# Changing a minibinder against Ribonuclease VapC

The target is Ribonuclease VapC from Chloroflexota.

Target sequence: MTCFLDANVAIHALGNDGNAAPPCQEILNLGEAHPGACRTSAEVFQEVLHVLGRQQLRSRLAVTLRLLDGATGRNAASLLRSDVLRAATADLPPNLQARDRVHLAVMARLGITSIISTDRAFDGIPGITRLDPLTLDSWRDTVFTATP

Starting binder sequence: SKARNAYKFAMLTARHAEAAPDDEADDPLKGAIFYIRKGIRLVRKYGTTEEDRENAAELQRKLDKAERRYRRIRQ

Structure prediction before any mutation:
């Protein structure tokens, strides 16, 4: 079973000391230690670049992108024009932000139905399971000990 | 525990900086130095065991090594 890793995991892990930072840091460690457990996409890298590209966070940017890459098996999927077009027309809740719709489109193309994310907007989407970093202990052994 | 989490994360950042070749290492080293320093503070603040003290000492050695490498690269 492969899970999709959302940008907010990396952003929290390298951000200022919120209650999500420790579990997100542990998820990056676990993803690194279990190649194939997590995957992500170029859109997630772009989101991290956008958020952390400010001058005062630039030294964090390089380490964050390297950790994200390592945690996702150095196997991030390209973003395709068809992902964006599918995201635009998908029958999804109207409050779901455009970037999250793109993540779901990439997940569908990759056959991935679980997303590790702090964003509750993914709750209640048919066929999608959100894995909350704040409850890591309840699901970590299923995700990070699984092998195909 | 908070101390063990901080140690493991600092070590993760150190490993990624160590893997970077010198011509790509400036930014990864800056990041690792920051998180190793933070990790040392957190391990010392929350650590209660001999293992925690050993982990802080290991992080200090990693920090010294990373700082020496950073100075060398920037000369």
């Amino acid at each position: 079973m492969t899970c999709f890793l959302d940008a907010n995991v990396a952003i929290h892990a390298l951000g200022n000391d919120g209650n999500a930072a420790p579990p997100c840091q542990e998820i990056l460690n676990l993803g690194e230690a279990h190649p194939g457990a997590c995957r992500t996409s170029a859109e997630v890298f772009q989101e991290v670049l956008h958020v952390l590209g400010r001058q005062q966070l630039r030294s964090r940017l390089a380490v964050t992108l390297r950790l994200l890459d390592g945690a996702t098996g150095r196997n991030a999927a390209s973003l395709l024009r068809s992902d964006v077009l599918r995201a635009a027309t998908a029958d999804l809740p109207p409050n779901l932000q455009a970037r999250d719709r793109v993540h779901l489109a990439v997940m569908a193309r990759l056959g991935i139905t679980s997303i590790i994310s702090t964003d509750r907007a993914f709750d209640g989407i048919p066929g999608i399971t959100r894995l909350d970093p704040l409850t890591l202990d309840s699901w970590r052994d299923t995700v990070f000990t699984a092998t195909p | 525990s908070k101390a063990r989490n901080a140690y493991k994360f600092a070590m993760l950042t150190a490993r990624h900086a160590e893997a970077a070749p010198d011509d790509e290492a400036d930014d990864p080293l800056k990041g690792a130095i920051f998180y190793i320093r933070k990790g040392i503070r957190l391990v010392r603040k929350y650590g209660t065991t001999e293992e925690d003290r050993e982990n802080a000492a290991e992080l200090q050695r990693k920090l010294d090594k990373a700082e020496r490498r950073y100075r060398r690269i920037r000369q």

All structures and effects on binding described here are computed, not measured.

## Trial 1: Thr13Ser and Ala19Gly

Problem: What happens when two side chains in the binder's first helix shrink?

Solution: The pair is predicted to impair binding severely. Thr13 rests against target Val63 and Ala19 grazes target Arg66, but the variant cannot be placed reliably. Lost packing or a more flexible helix could be responsible. The starting design remains the baseline.

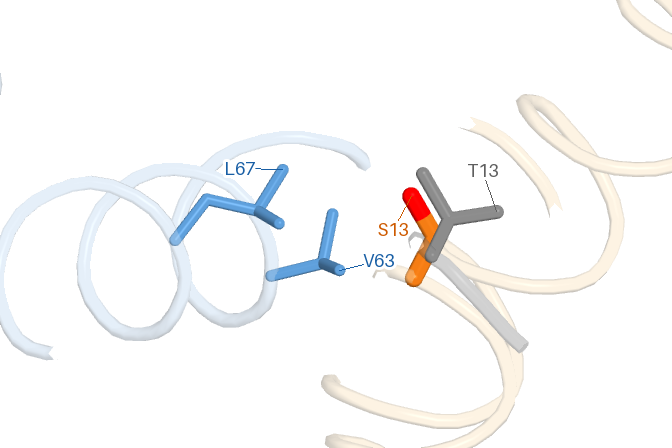
Thr13Ser beside target Val63 and Leu67, with the old side chain gray, the new one orange and target residues blue. Here and below, any dashes link polar atoms that lie close in one sampled model; the discussion ignores those that don't recur across predictions.

## Trial 2: Lys8Phe

Problem: How does an aromatic ring fare at position 8 of the first helix?

Solution: The design is far less likely to bind, by the model, and is dropped. Lys8 forms a salt bridge with target Glu26, whereas phenylalanine only brushes target Asn29. A nonpolar ring probably suits this polar patch poorly.

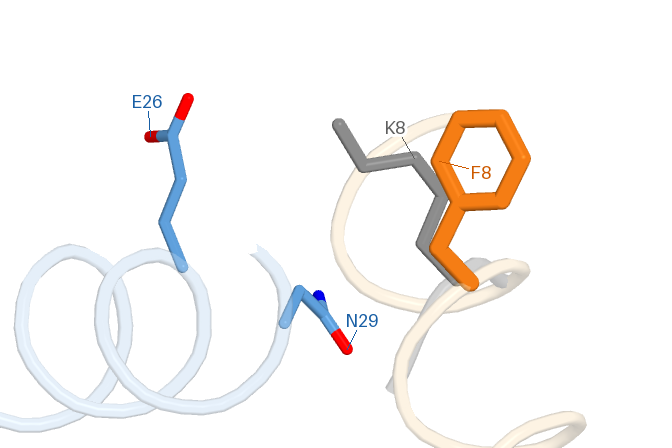
Lys8Phe with target Glu26 and Asn29.

## Trial 3: Phe9Leu

Problem: Can leucine replace the ring at binder position 9?

Solution: The predicted effect is strongly negative, so Phe9 stays. Its ring nestles among target Ala13, Leu14, Gln25 and Leu67. With leucine the model finds no dependable binding arrangement, suggesting that this largely nonpolar site needs phenylalanine's shape.

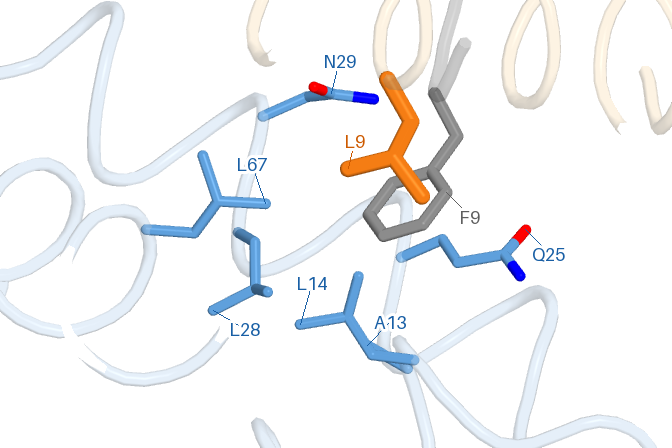
Phe9Leu among target Ala13, Leu14, Gln25 and Leu67.

## Trial 4: Lys30Glu

Problem: What does reversing a charge in the binder's second helix do?

Solution: This is predicted to strengthen binding, and Glu30 enters the baseline. Lys30 has no consistent partner, while glutamate lies against target Ser59. Binder His16 and Pro28 also gain packing on target Arg66 and Ala62, respectively. Target Arg58 and Arg60 flank Ser59, so a negative charge may fit better here.

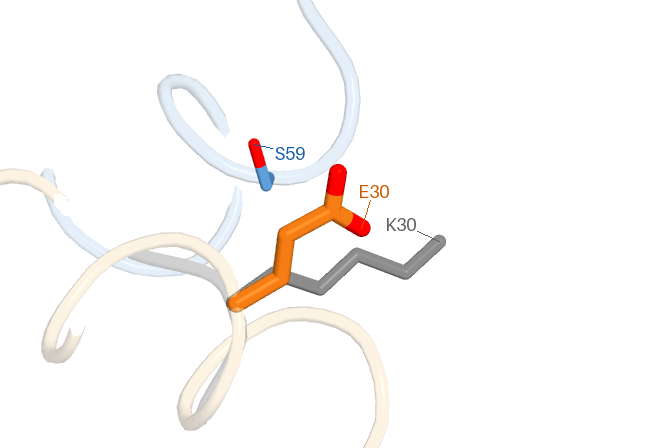
Lys30Glu with target Ser59.

## Trial 5: Phe9Tyr and Ala20Arg

Problem: What follows from a hydroxyl on ring 9 and an arginine in the binder's loop?

Solution: The variant scores far below the baseline and is discarded. Phe9 sits in its nonpolar site and Ala20 skims target Arg66, but after the changes the docking is uncertain. Burying a hydroxyl or bringing positive charges together could each be costly.

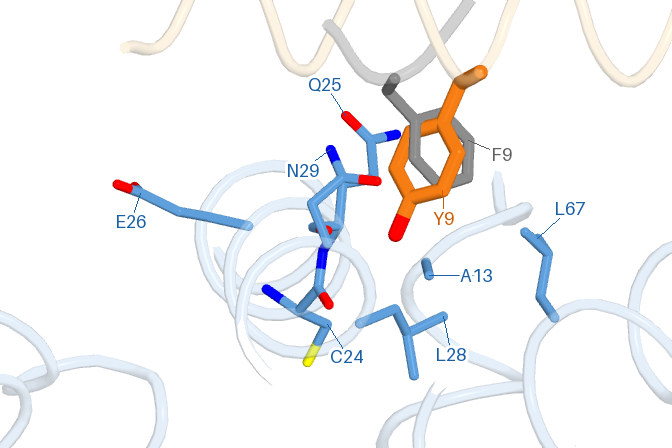
Phe9Tyr near target Ala13, Gln25, Leu28 and Leu67.

## Trial 6: Ala20Val

Problem: How does valine do at the same loop position?

Solution: Valine is predicted to improve binding and is carried forward. Where alanine hardly reaches target Arg66, Val20 packs against it, although binder His16 gives up its own packing there. A compact branched group plausibly fits against the hydrocarbon part of arginine.

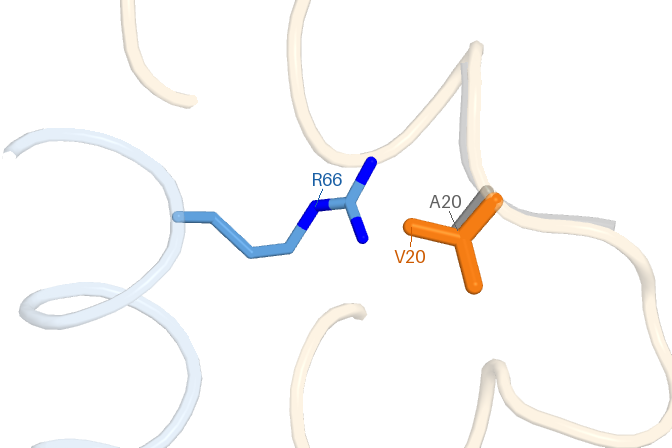
Ala20Val with target Arg66.

## Trial 7: Asn5Leu

Problem: What if a polar residue early in the first helix becomes nonpolar?

Solution: Predicted binding weakens sharply, and the baseline stands. Asn5 hydrogen-bonds to target Gln25; leucine instead leans on target Pro22, Gln25 and Glu26. Binder Lys8 loses its salt bridge to target Glu26, and binder Phe9 trades target Ala13 for Leu28. These mixed shifts do not clearly explain so large a drop.

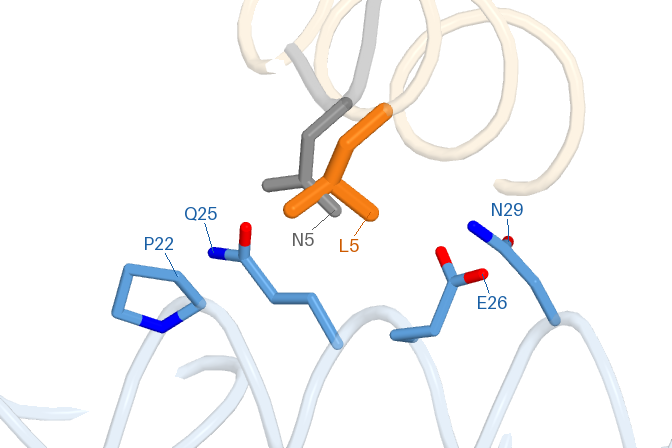
Asn5Leu with target Pro22, Gln25, Glu26 and Asn29.

## Trial 8: Leu12Asn and Val20Asp

Problem: How do polar replacements in the first helix and loop fare?

Solution: The predicted effect is heavily negative, and neither is kept. Leu12 packs against target Leu28, Asn29, Glu32 and Leu67, while asparagine makes only glancing contact. Asp20 loses valine's hold on target Arg66 despite its opposite charge. Lost nonpolar packing at either site may be the cause.

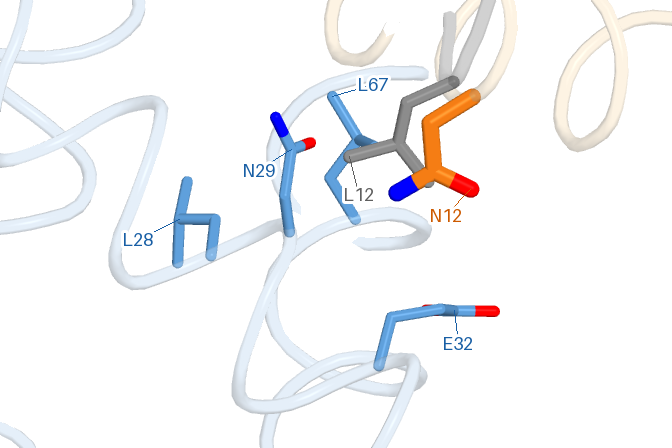
Leu12Asn with target Leu28, Asn29, Glu32 and Leu67.

## Trial 9: Asn5Leu and Thr13Ile

Problem: What happens when Asn5Leu is paired with isoleucine further along the helix?

Solution: The pair scores above the baseline and replaces it. Leu5 again exchanges the hydrogen bond to target Gln25 for packing. Thr13 only grazes target Val63 and Leu67 in the old baseline, whereas Ile13 settles against both. Since Asn5Leu alone fares badly, the gain points to isoleucine, which likely matches these nonpolar neighbors better.

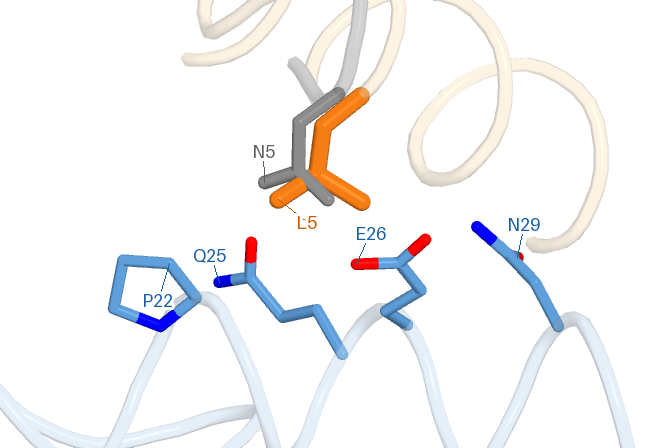
Asn5Leu beside target Pro22, Gln25 and Glu26.

## Trial 10: Lys8Arg

Problem: Does the type of positive side chain at position 8 matter?

Solution: Predicted binding is about the same, so Lys8 stays. By now lysine merely brushes target Asn29, and arginine restores the salt bridge to target Glu26. That bridge apparently adds little, perhaps because water competes for the charges.

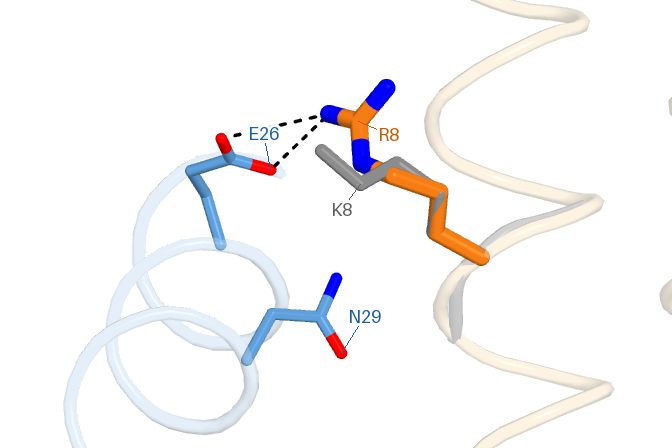
Lys8Arg with target Glu26 and Asn29.

## Trial 11: Leu5Ala

Problem: What does trimming binder position 5 do?

Solution: The predicted effect is neutral, and Leu5 is retained. Alanine gives up leucine's contacts with target Pro22, Gln25 and Glu26, while binder Leu12 regains target Leu28. Packing at position 5 seems dispensable.

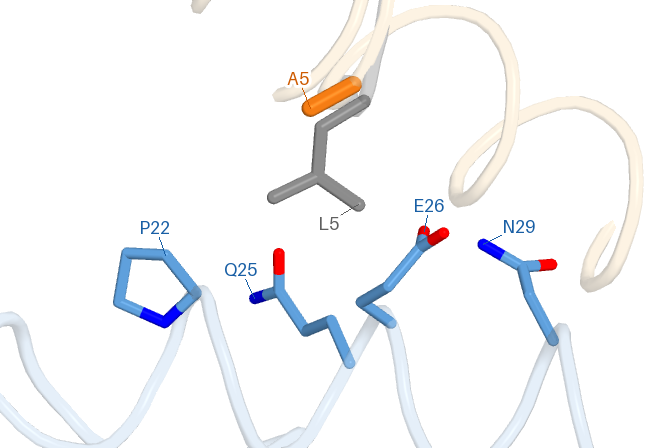
Leu5Ala with target Pro22, Gln25 and Glu26.

## Trial 12: Leu12Val and Glu30Leu

Problem: How does the binder respond to one change in each helix?

Solution: These changes are predicted to weaken binding and are set aside. The shorter Val12 keeps target Glu32 but loses Asn29 and Leu67. Leu30 still touches target Ser59, without glutamate's charge. Either loss could matter, and a new salt bridge from binder Arg15 to target Glu32 does not compensate.

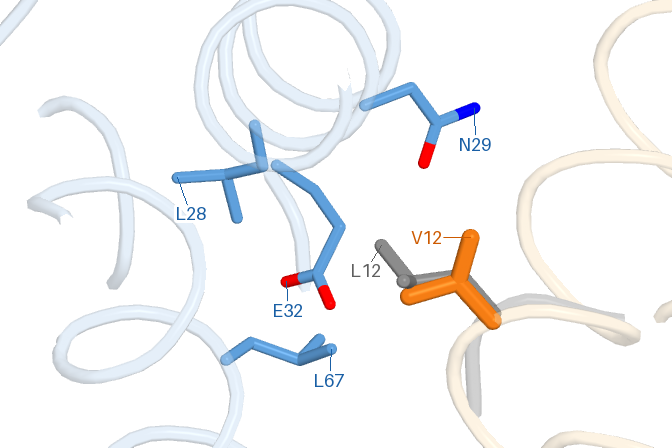
Leu12Val with target Leu28, Asn29, Glu32 and Leu67.

## Trial 13: Leu5Pro

Problem: What does proline do near the start of the first helix?

Solution: The design scores level with the baseline, which is unchanged. Proline lacks leucine's target contacts, and binder Lys38 loses its salt bridge to target Asp17. Helices often tolerate proline near their start, and Leu5's packing again looks optional.

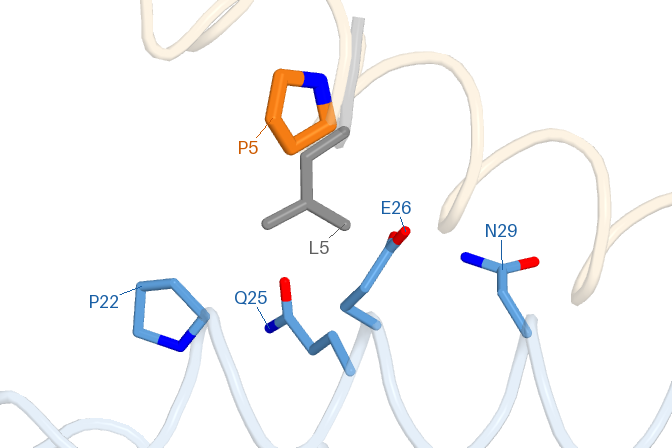
Leu5Pro with target Pro22, Gln25 and Glu26.

## Trial 14: Phe9Tyr and Val20Ile

Problem: How does tyrosine at position 9 fare alongside isoleucine in the loop?

Solution: The model makes this variant much less likely to bind, and it is dropped. Tyr9 hydrogen-bonds to the backbone of target Ala13 but loses phenylalanine's packing on Ala13 and Leu28. Ile20 still meets target Arg66, yet binder His16 loses its backbone hydrogen bond to that residue. Either change could be responsible.

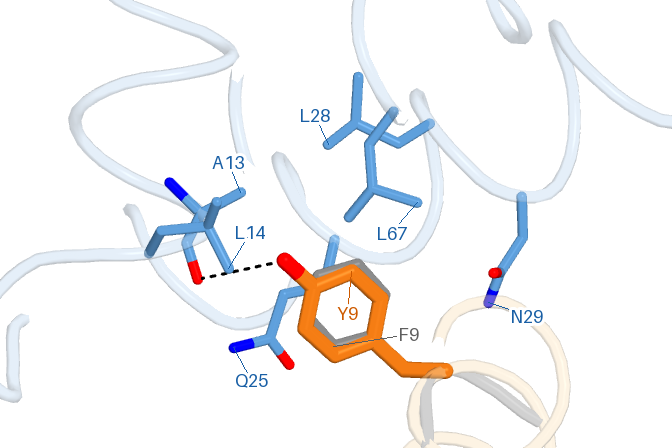
Phe9Tyr with target Ala13, Leu14, Gln25, Leu28 and Leu67.

## Trial 15: Leu5Phe and Val20Ile

Problem: What if Val20Ile comes with a ring at position 5?

Solution: The pair is predicted to impair binding greatly, so the baseline holds. Phe5 keeps target Glu26 but loses Pro22 and Gln25. Ile20 stays on target Arg66, and binder His16's backbone hydrogen bond again disappears. That repeated loss casts suspicion on isoleucine, though it is never tested alone.

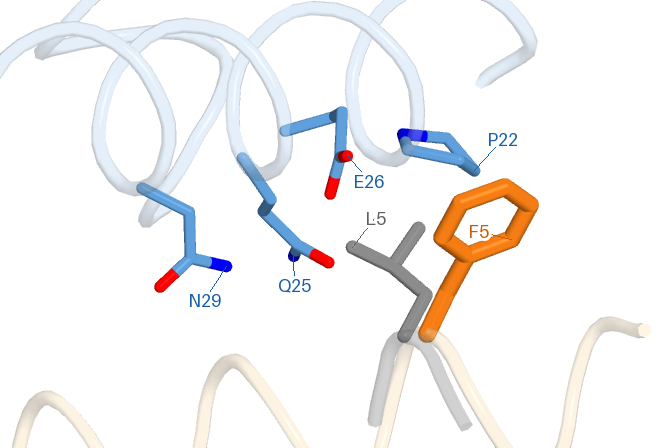
Leu5Phe with target Pro22, Gln25 and Glu26.

## Trial 16: Phe9Trp and Ile13Val

Problem: What comes of enlarging position 9 while shrinking position 13?

Solution: The result scores well below the baseline, a large drop, and is not kept. Trp9 touches the same target residues as phenylalanine, but Val13 scarcely reaches target Val63 and Leu67. Looser packing at 13 is a plausible cause, though the bigger ring may also fit poorly.

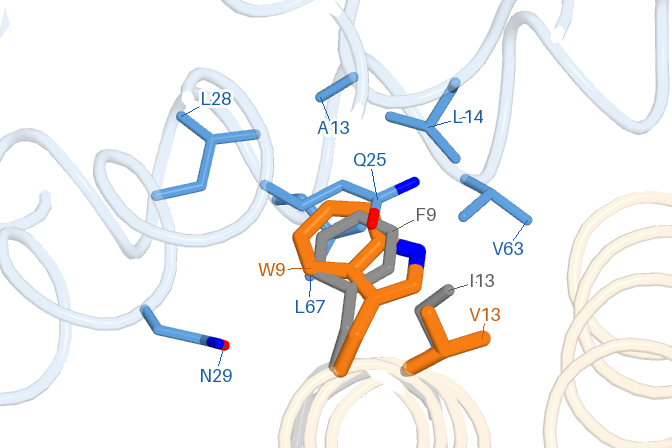
Phe9Trp and Ile13Val with target Ala13, Leu14, Val63 and Leu67.

## Trial 17: Gly31Asn and Tyr35Ala

Problem: What happens when bulk shifts along the second helix?

Solution: The predicted effect is strongly negative, and both are discarded. Gly31 barely meets the target, while Asn31 hydrogen-bonds to the backbone of target Ser59 and touches Val63. Ala35 forfeits tyrosine's hydrogen bond to the backbone of target Leu14 and its packing on Leu14, Arg60 and Val63. That loss probably matters, but the changes are not separated.

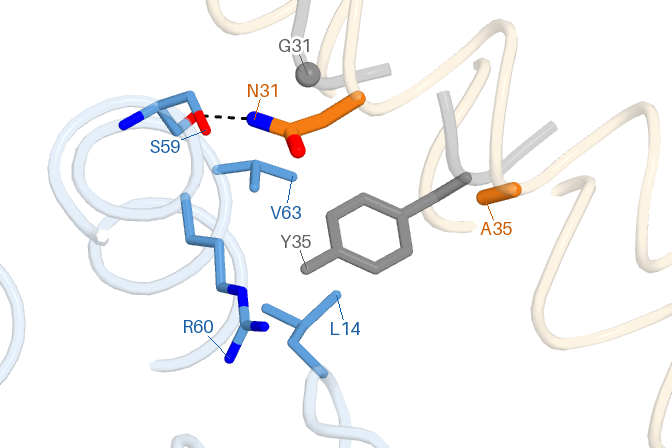
Gly31Asn and Tyr35Ala with target Leu14, Ser59, Arg60 and Val63.

## Trial 18: Gly31Ser

Problem: How does a small side chain alone do at position 31?

Solution: Serine is predicted to weaken binding, so Gly31 stays. Like asparagine, it bonds to the backbone of target Ser59 and touches Val63. Meanwhile binder Glu30 loses target Ser59, and binder Asp27 loses its salt bridge to target Arg58. Glycine may let this helix sit closer.

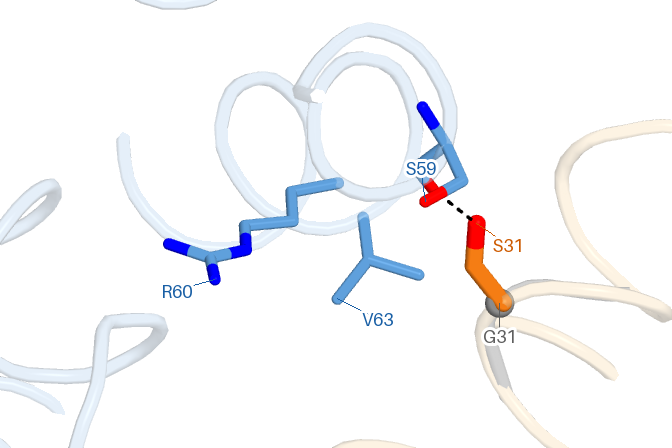
Gly31Ser with target Ser59, Arg60 and Val63.

## Trial 19: Val20Phe

Problem: What does an aromatic ring do in the loop?

Solution: The design is less likely to bind, by the model, and Val20 stays. Phenylalanine also lies on target Arg66, but binder His16 loses its backbone hydrogen bond there, as with Ile20. Groups larger than valine may disturb this local fit.

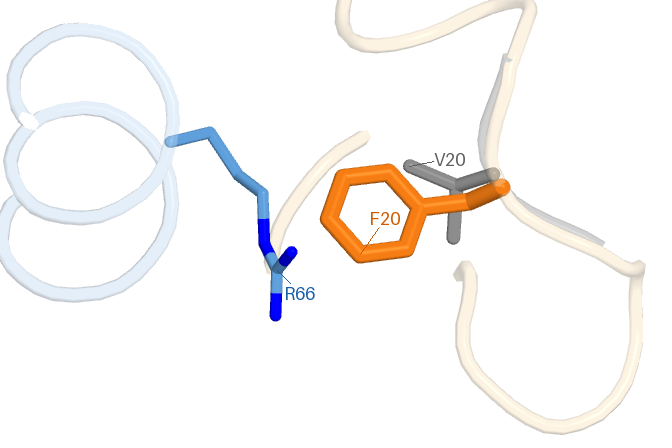
Val20Phe with target Arg66.

## The final design

The best design, from trial 9, carries Asn5Leu, Thr13Ile, Ala20Val and Lys30Glu. It scores far above the start, with a confidently predicted interface.

Final binder sequence: SKARLAYKFAMLIARHAEAVPDDEADDPLEGAIFYIRKGIRLVRKYGTTEEDRENAAELQRKLDKAERRYRRIRQ

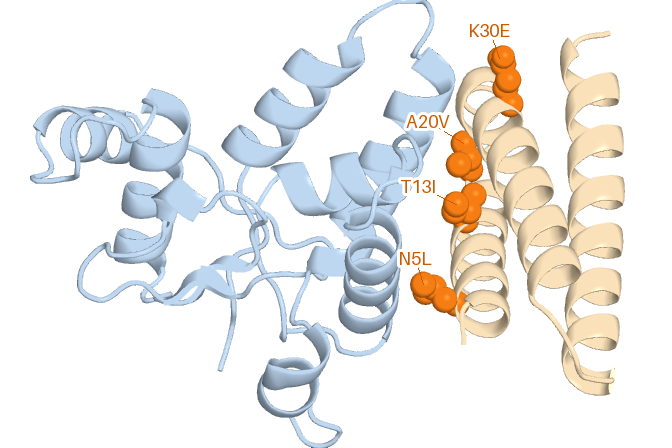
The final complex, with the target pale blue, the binder pale orange and side chains that differ from the start as orange spheres.

## What this target wants

The predictions favor a nonpolar core on the binder's first helix: Phe9 among target Ala13, Leu14, Gln25, Leu28 and Leu67, Leu12 reaching target Leu67, and Ile13 covering target Val63 and Leu67. Every variant replacing these residues fares worse, though most carry a second change. Around target Arg66, they favor a compact Val20 that preserves binder His16's backbone hydrogen bond.

On the second helix, the model prefers acidic Glu30 beside target Ser59, glycine at 31 and probably Tyr35 against target Leu14. Binder Asp27 and Lys38 pair with target Arg58 and Asp17, but are not varied.

Position 5 accepts leucine, alanine or proline once Ile13 is present, and position 8 accepts lysine or arginine. The predictions argue against a ring at 8, replacing Phe9, shrinking 12 or 13, and adding bulk at 31 or beyond valine at 20.